Researcher: The target is gamma-glutamylcyclotransferase from Comamonadaceae.

Target sequence: MPHSAGPAGPTRHVFVYGTLRAGGRNDIARFSPAPEHVADASIAGTLYDLGSYPGAVLGGTARVVGEIYAITSALEAQLDLLEEVKPGDSGEYIKRELKVQAGAKELVCLVYEIHPKRIVGRPVIASGDWLTHMRSIS

Starting nanobody, numbered sequentially along the chain: EVQLVESGGGLVQPGGSLTLSCAASGFTVSDEIMAWYRQAPGKKRELVAGIRFGGRKAYMDSVKGRFTISRDNAKNSVYLQMNSLRAEDTAVYYCAALLFRGPIRLYWGQGTLVTVSS

The predicted pose of the binder on its target:
Amino acid sequence: MPHSAGPAGPTRHVFVYGTLRAGGRNDIARFSPAPEHVADASIAGTLYDLGSYPGAVLGGTARVVGEIYAITSALEAQLDLLEEVKPGDSGEYIKRELKVQAGAKELVCLVYEIHPKRIVGRPVIASGDWLTHMRSIS
Amino acid sequence: EVQLVESGGGLVQPGGSLTLSCAASGFTVSDEIMAWYRQAPGKKRELVAGIRFGGRKAYMDSVKGRFTISRDNAKNSVYLQMNSLRAEDTAVYYCAALLFRGPIRLYWGQGTLVTVSS
Repeated sequence: MPHSAGPAGPTRHVFVYGTLRAGGRNDIARFSPAPEHVADASIAGTLYDLGSYPGAVLGGTARVVGEIYAITSALEAQLDLLEEVKPGDSGEYIKRELKVQAGAKELVCLVYEIHPKRIVGRPVIASGDWLTHMRSIS
Repeated sequence: EVQLVESGGGLVQPGGSLTLSCAASGFTVSDEIMAWYRQAPGKKRELVAGIRFGGRKAYMDSVKGRFTISRDNAKNSVYLQMNSLRAEDTAVYYCAALLFRGPIRLYWGQGTLVTVSS
């Protein structure tokens, strides 16, 4: 017997920079329950071309272009599955928390960082912008 | 209507084996991301194994080499072969599907209990 749902899980913020972006292959707005767009943003990091999807390594002086969404815990579970997050940070993506400038405010956001072993030999996307990159190679 | 029906759970001795089955209806398992999750009492539900629409498999570290996820497209089913079972594997196991048709949505089965006890 399913129990009646309690209150929706706490709102978290996620910064998305790849296929989940608006207009991307897995546009996050397609998910149910749907997220709420909060802001366009960028973070410090280097964006790599992994073929059909990108990966970002956080830090350094380069920028990664993305978007911030408010999400429920239910949506977070779906994103974790999509990104292959595993206990102990051994998955393809590692779930991080990072302060991100969102308009006039700073928000703590989930970011799915690519595991460093996956970027070996992969090209850097100099613009830091996955969607612009995909348009340039179509 | 999307449905996921798990079966194959039960009581097993440490070192034993079980095969869990997940019969899917309302969609084609090879077109979506299929996964097994488990939840032990007092713990968060955790991903055990997944299989993507391209066939790539992933496993949590503690089950690698002991568990195998597979699918049978003709039967529209997903399996979890569990070998060398340990007490720590005791949990309710859930079949899950992330469907990419229309709204992207995660569907859950009702779960099947696996108890590993001497």

All structures and binding effects here are predicted by computation, not measured in a laboratory.

The first variant has Arg56→Ser and Gly102→Asp. Binder Arg56 forms a salt bridge with target Glu84, and Gly102 grazes target Arg30. Is the effect on affinity positive, negative, or null?

Modeller: Strongly negative in the prediction, with no reliable bound pose. Losing the salt bridge or crowding the CDR3 loop with aspartate could be responsible. The starting design remains the parent sequence.

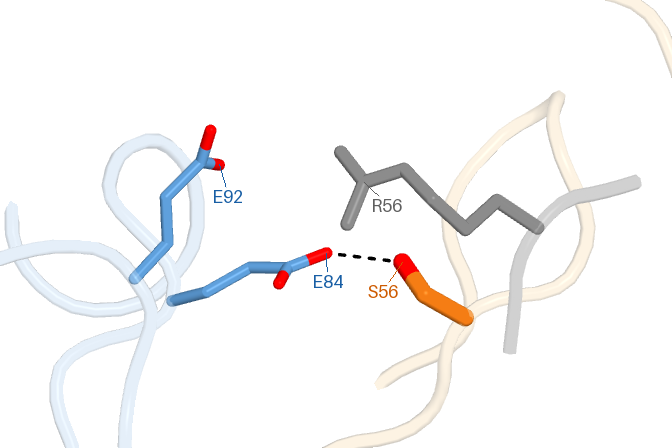
Arg56→Ser, with the old side chain in gray, the new one in orange, and target Glu84 and Glu92 in blue. In every panel, a dashed line is a polar contact in that particular model; the discussion ignores those that don't recur across predictions.

Researcher: Binder Pro103 lightly contacts target Arg30 and Ser32, while Leu106 rests against target Gln78. What's the effect of Pro103→Glu with Leu106→Gln on binding?

Modeller: Negative, by a large predicted margin. No convincing complex emerges. Both replacements add polarity, which may undermine nonpolar packing.

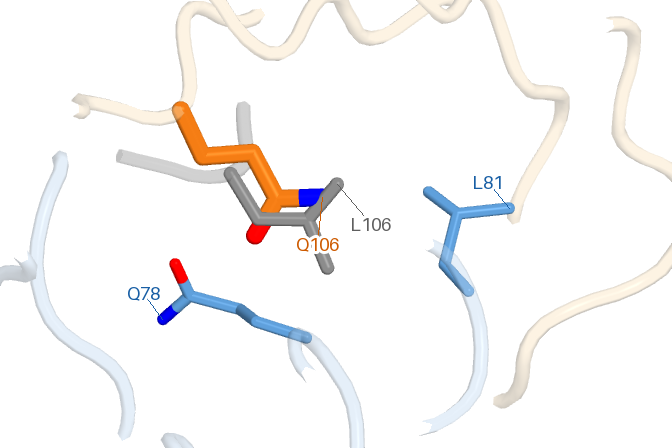
Leu106→Gln beside target Gln78 and Leu81.

Researcher: Binder Arg52 pairs with target Glu84 and hydrogen-bonds to the Leu81 and Leu82 backbone. Tyr59's backbone bonds to target Lys86, and Leu98 meets target Gln78 and Leu81. Ile104 makes backbone hydrogen bonds with target Arg30 and Ser32 and lies against Arg30 and Phe31. Would you expect Arg52→Asn, Tyr59→Asp, Leu98→Ser and Ile104→Glu to destabilise the complex?

Modeller: Yes, severe destabilisation is predicted, leaving no dependable pose. Removing two hydrophobic side chains and a salt bridge is a plausible cause, though their shares are unknown.

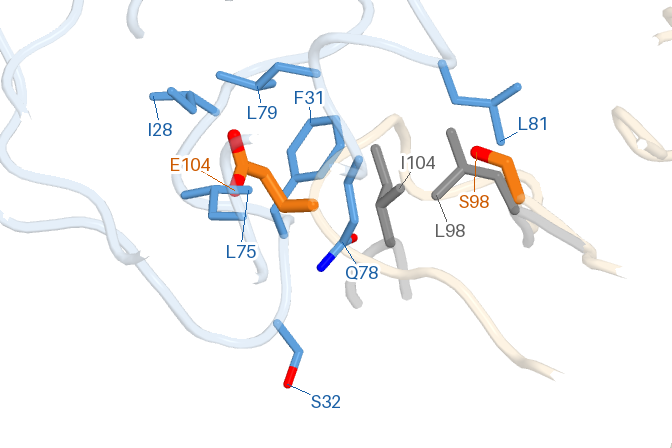
Ile104→Glu and Leu98→Ser laid onto the parent's pose, near target Phe31, Ser32, Gln78 and Leu81.

Researcher: Binder Arg101 has no consistent target contact, and Pro103 skims target Arg30 and Ser32. For Arg101→Gly with Pro103→Val, which way does binding change?

Modeller: Upward: predicted binding improves, and this becomes the parent sequence. The backbones of Gly101 and Gly102 now hydrogen-bond to target Arg30, although Tyr59 loses its bond to target Lys86. Val103 touches as lightly as proline did. Together, the replacements may free the loop to turn its backbone toward the arginine.

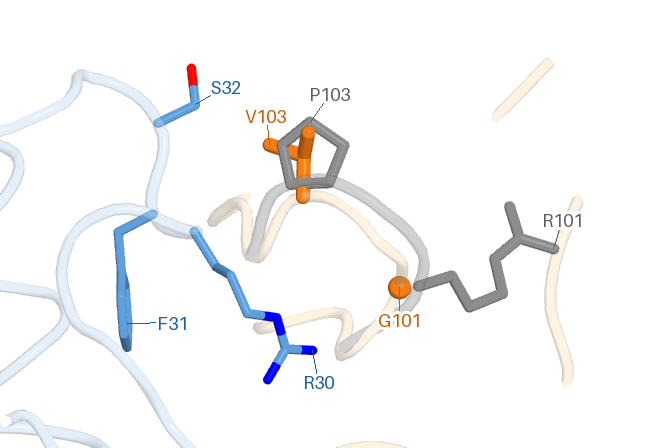
Pro103→Val and Arg101→Gly with target Arg30, Phe31 and Ser32.

Researcher: Binder Arg56 still pairs with target Glu84, and Ile104 lies along target Arg30, Phe31 and Ser32. Predict the direction in which Arg56→His with Ile104→Met shifts affinity.

Modeller: Downward; predicted affinity drops sharply, and the binder cannot be placed reliably. Mostly uncharged histidine would give up the salt bridge, and flexible methionine may fit less well than branched isoleucine.

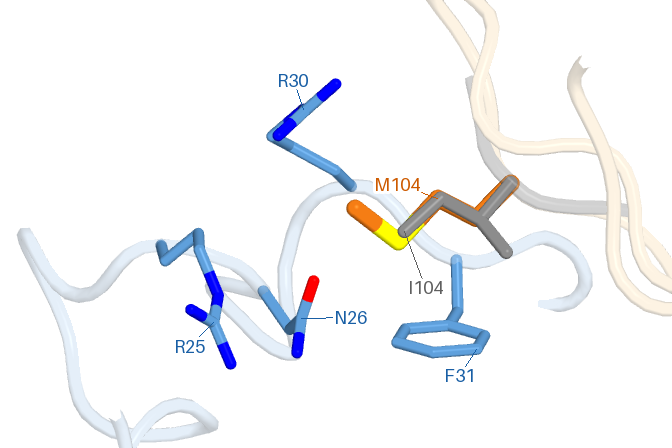
Ile104→Met near target Arg25, Asn26, Arg30 and Phe31.

Researcher: Binder Arg52 engages target Glu84 and the Leu82 backbone, and Gly101 bonds to target Arg30. Val103 brushes target Arg30 and Ser32, as Arg105 does Ser32 and Gln78. Any binding penalty from Arg52→Phe, Gly101→Asp, Val103→Gly and Arg105→Gln?

Modeller: Yes, a heavy predicted penalty, with no trustworthy pose. Phenylalanine cannot supply arginine's polar bonds, and the other replacements may reshape CDR3.

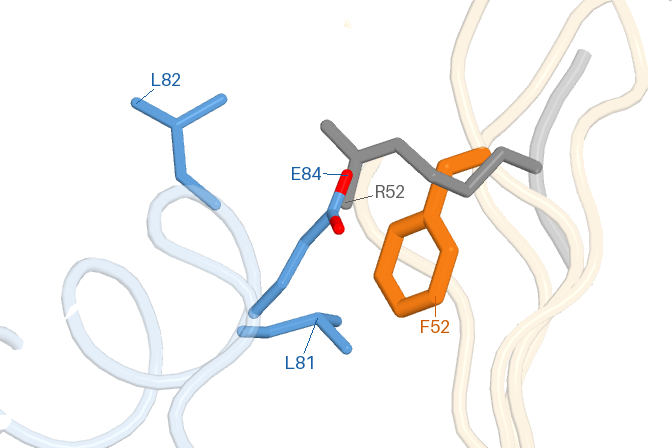
Arg52→Phe beside target Leu81, Leu82 and Glu84.

Researcher: Binder Ala35 just reaches target Leu81, and Phe100 sits against target Leu82. Is the effect of Ala35→Val with Phe100→Asp positive, negative, or null?

Modeller: About null in the prediction, so neither is kept. Val35 and Leu106 gain packing against target Leu81, and Asp100 forms a salt bridge with target Arg30. However, binder Ile33 loses its packing with that leucine, and Gly101 its bond to that arginine. The gains and losses may cancel.

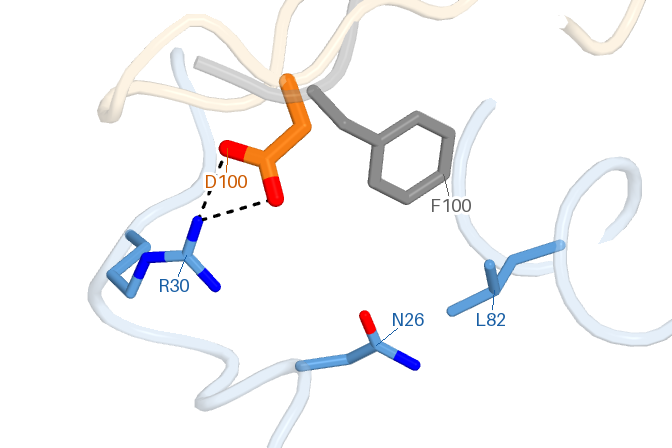
Phe100→Asp with target Asn26, Arg30 and Leu82.

Researcher: Binder Ile33 contacts target Leu81 and Leu82, while Ile104 holds the target's Arg30 to Ser32 stretch. Would you expect Ile33→Leu with Ile104→His to destabilise the complex?

Modeller: Yes, it is predicted to be far less stable, without a credible pose. Both sites may depend on isoleucine's shape, though either replacement could account for the loss.

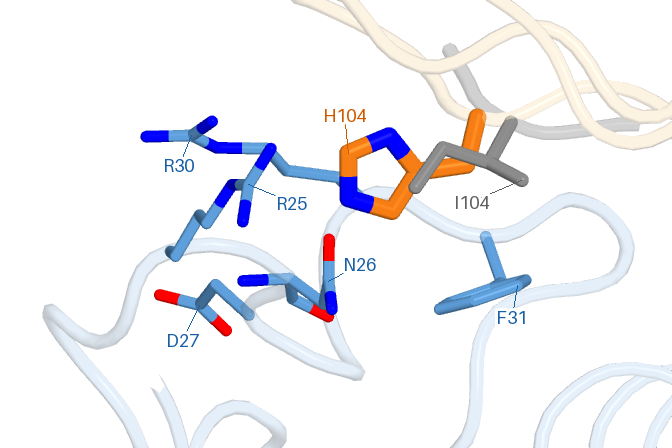
Ile104→His near target Asn26, Asp27, Arg30 and Phe31.

Researcher: With binder Ile33 against target Leu81 and Leu82, and Leu106 against target Gln78, which way does binding move for Ile33→Met plus Leu106→Gln?

Modeller: Downward: modelled binding deteriorates greatly, and the pose is uncertain. Glutamine at 106 has now accompanied two large losses, hinting that leucine's nonpolar surface matters, but neither variant isolates it.

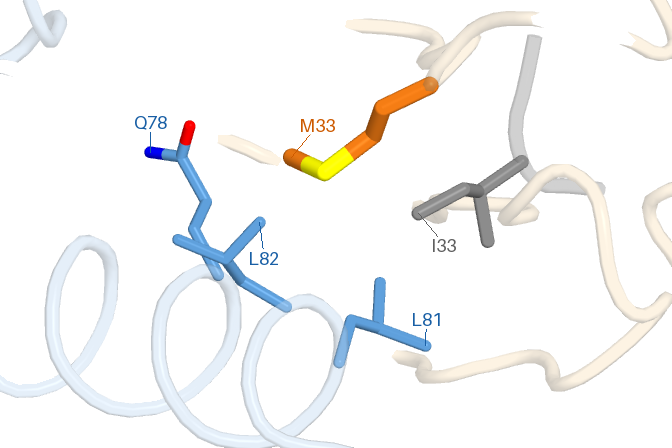
Ile33→Met beside target Gln78, Leu81 and Leu82.

Researcher: Binder Ala58 rests on target Lys86, and Val103 grazes target Arg30 and Ser32. Predict how Ala58→Ser with Val103→Gly shifts affinity.

Modeller: Downward; affinity is expected to drop. Ser58 only brushes target Glu84 and Lys86, and Gly103 retains just a faint contact with target Arg30. The pair seems to surrender packing without gaining a hydrogen bond.

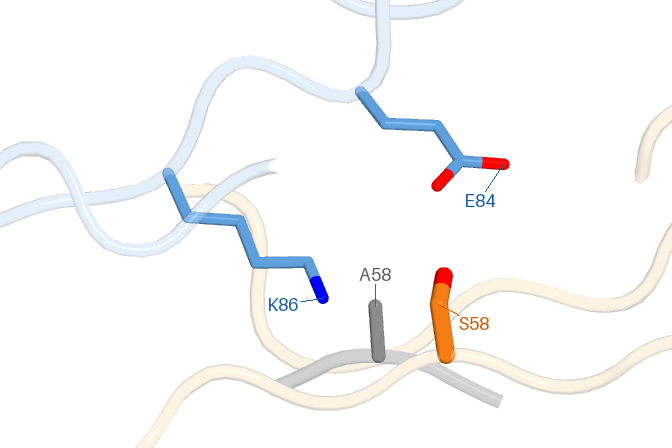
Ala58→Ser with target Glu84 and Lys86.

Researcher: In CDR2, Arg52 and Arg56 both pair with target Glu84, and Arg52 also bonds to the target's Leu82 backbone. Gly54 has no lasting contact, and Ala58 meets target Lys86. Any binding penalty from Arg52→His, Gly54→Asp, Arg56→Ser and Ala58→Lys?

Modeller: None; it's a predicted bonus, and all four enter the parent sequence. The pose shifts. Lys58 takes over the salt bridge to target Glu84 and bonds to the Gly91 backbone. His52 lies against target Val85, Lys86 and Pro87. Asp54 and Ser56 also meet that proline, and Ser56 bonds to the target's Gly88 backbone.

Binder Ile33 and Leu47 gain packing with target Val85 and Glu84 respectively, while Leu98 loses its packing with target Leu81 and Gly102 its bond to target Arg30. Shorter side chains at 52 and 56 probably let the target loop approach while lysine preserves the charge pairing. That support was missing when Arg56→Ser first appeared.

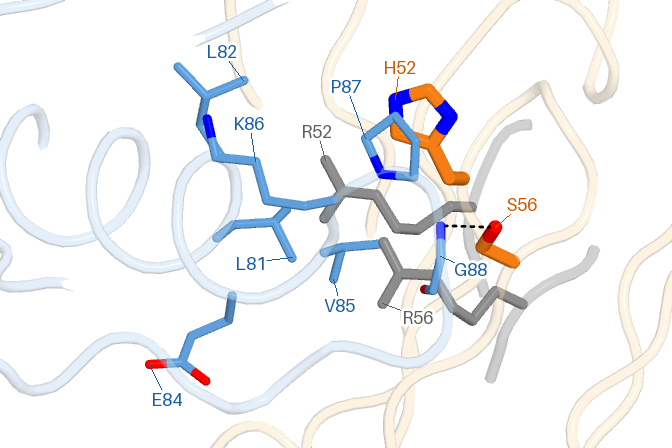
Arg52→His and Arg56→Ser along target Glu84, Val85, Lys86, Pro87 and Gly88.

Researcher: Binder Gly50 skims target Val85, and Ser56 engages target Pro87 and Gly88. Gly102 grazes target Arg30, and Ile104 holds target Arg30 to Ser32. Is the effect of Gly50→Pro, Ser56→Ala, Gly102→Asp and Ile104→Leu positive, negative, or null?

Modeller: Strongly negative as computed, with no reliable complex. Alanine lacks serine's hydrogen-bonding hydroxyl, replacing glycines may strain the backbone, and leucine branches differently from isoleucine. Any of these could contribute.

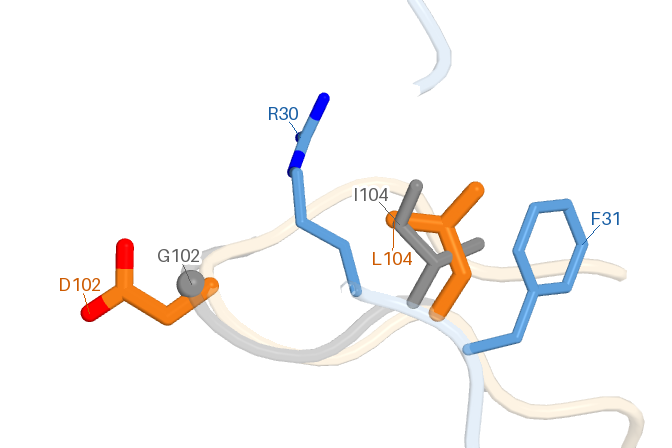
Ile104→Leu and Gly102→Asp beside target Arg30 and Phe31.

Researcher: Binder Ala35 sits against target Leu81, and Ile104 against target Arg30 and Phe31. What's the effect of Ala35→Met with Ile104→Arg?

Modeller: Negative. Predicted binding is far worse, and no clear pose remains. Methionine may be too bulky at 35, and arginine would bring a like charge close to target Arg30.

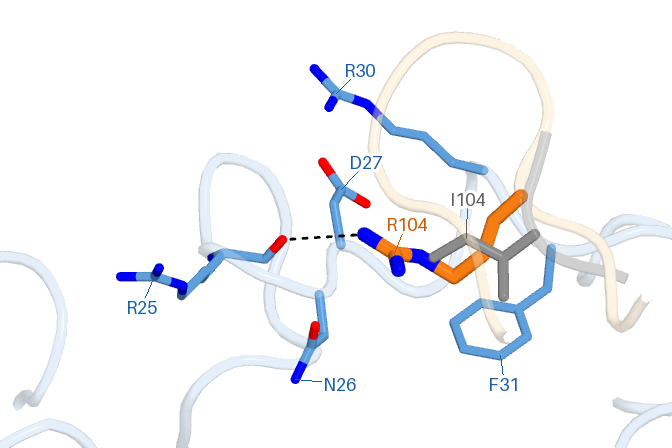
Ile104→Arg near target Arg25, Asp27, Arg30 and Phe31.

Researcher: Binder His52 contacts target Val85, Lys86 and Pro87, while Leu99 has no regular partner on the target. Would you expect His52→Asn with Leu99→Val to destabilise the complex?

Modeller: No, it is predicted to be stabilised, and both join the parent sequence. Asn52 hydrogen-bonds to the target's Val85 backbone, and binder Phe53 gains packing against target Pro87. Those contacts plausibly explain the gain, although Val99, still without a steady contact, could act indirectly. Asn52's earlier poor showing came with different accompanying replacements and before the pose shifted.

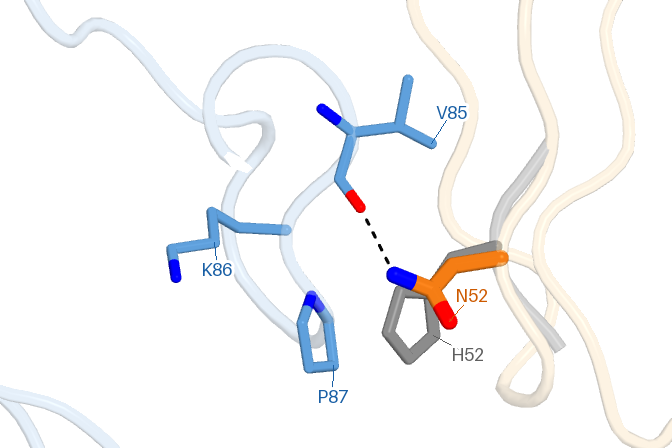
His52→Asn with target Val85, Lys86 and Pro87.

Researcher: Binder Ile51 lightly touches target Val85, and Asn52 bonds to that valine's backbone. For Ile51→Tyr with Asn52→Val, which way does binding change?

Modeller: Downward: predicted binding deteriorates. Tyr51 makes no lasting contact, and Val52 rests against target Val85 but its side chain cannot hydrogen-bond. Ser56 loses its bond to target Gly88, and Ile33 and Phe100 their packing with target Leu82, suggesting that the disturbance spreads across the interface.

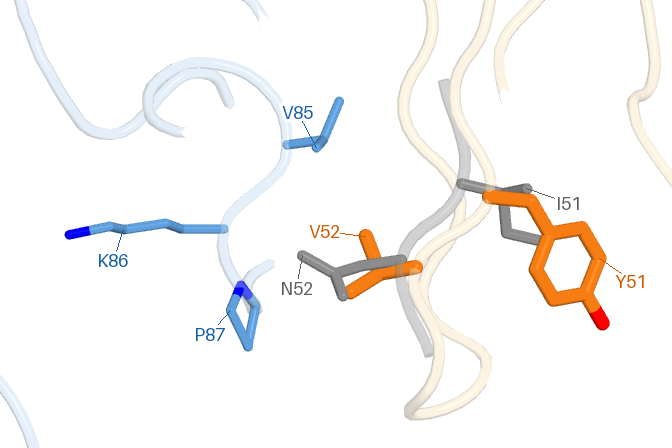
Asn52→Val and Ile51→Tyr beside target Val85, Lys86 and Pro87.

Researcher: Which design is best overall?

Modeller: The current parent sequence, predicted to bind far better than the start, with a confidently modelled interface. Relative to the start, it carries Arg52→Asn, Gly54→Asp, Arg56→Ser, Ala58→Lys, Leu99→Val, Arg101→Gly and Pro103→Val.

Final sequence: EVQLVESGGGLVQPGGSLTLSCAASGFTVSDEIMAWYRQAPGKKRELVAGINFDGSKKYMDSVKGRFTISRDNAKNSVYLQMNSLRAEDTAVYYCAALVFGGVIRLYWGQGTLVTVSS

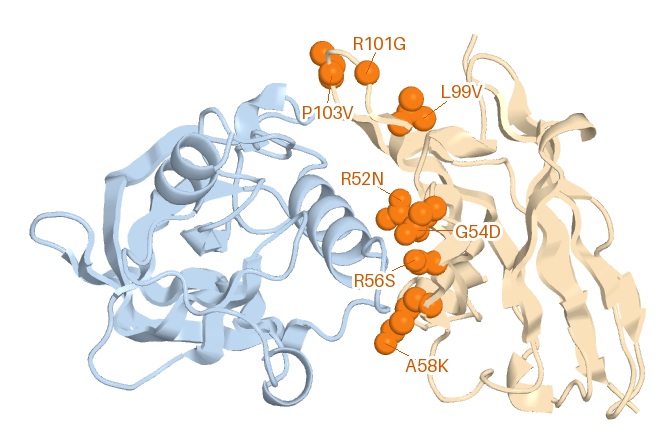
The whole final complex, with the target pale blue, the binder pale orange, and side chains that differ from the start as orange spheres.

Researcher: What does this target want from a binder?

Modeller: The predictions favor three contact regions. The target's helical Gln78, Leu81 and Leu82 take hydrophobic side chains: binder Ile33, Ala35, Leu47, Leu98, Phe100 and Leu106.

Target Glu84 takes a positive partner, here binder Lys58. The target loop from Val85 to Gly88 suits short polar side chains that bond to its backbone, namely binder Asn52, Asp54 and Ser56, with Phe53 against target Pro87.

Target Arg30 to Ser32 favors backbone hydrogen bonds from CDR3, with glycine at 101 and isoleucine at 104. Every variant replacing Ile104 fares far worse, even with leucine.

The predictions also argue against replacing Ile33, putting aspartate at 102, glycine at 103 or glutamine at 106, and removing a partner of target Glu84 without supplying another. Because every variant combines replacements, these preferences for individual positions remain inferences.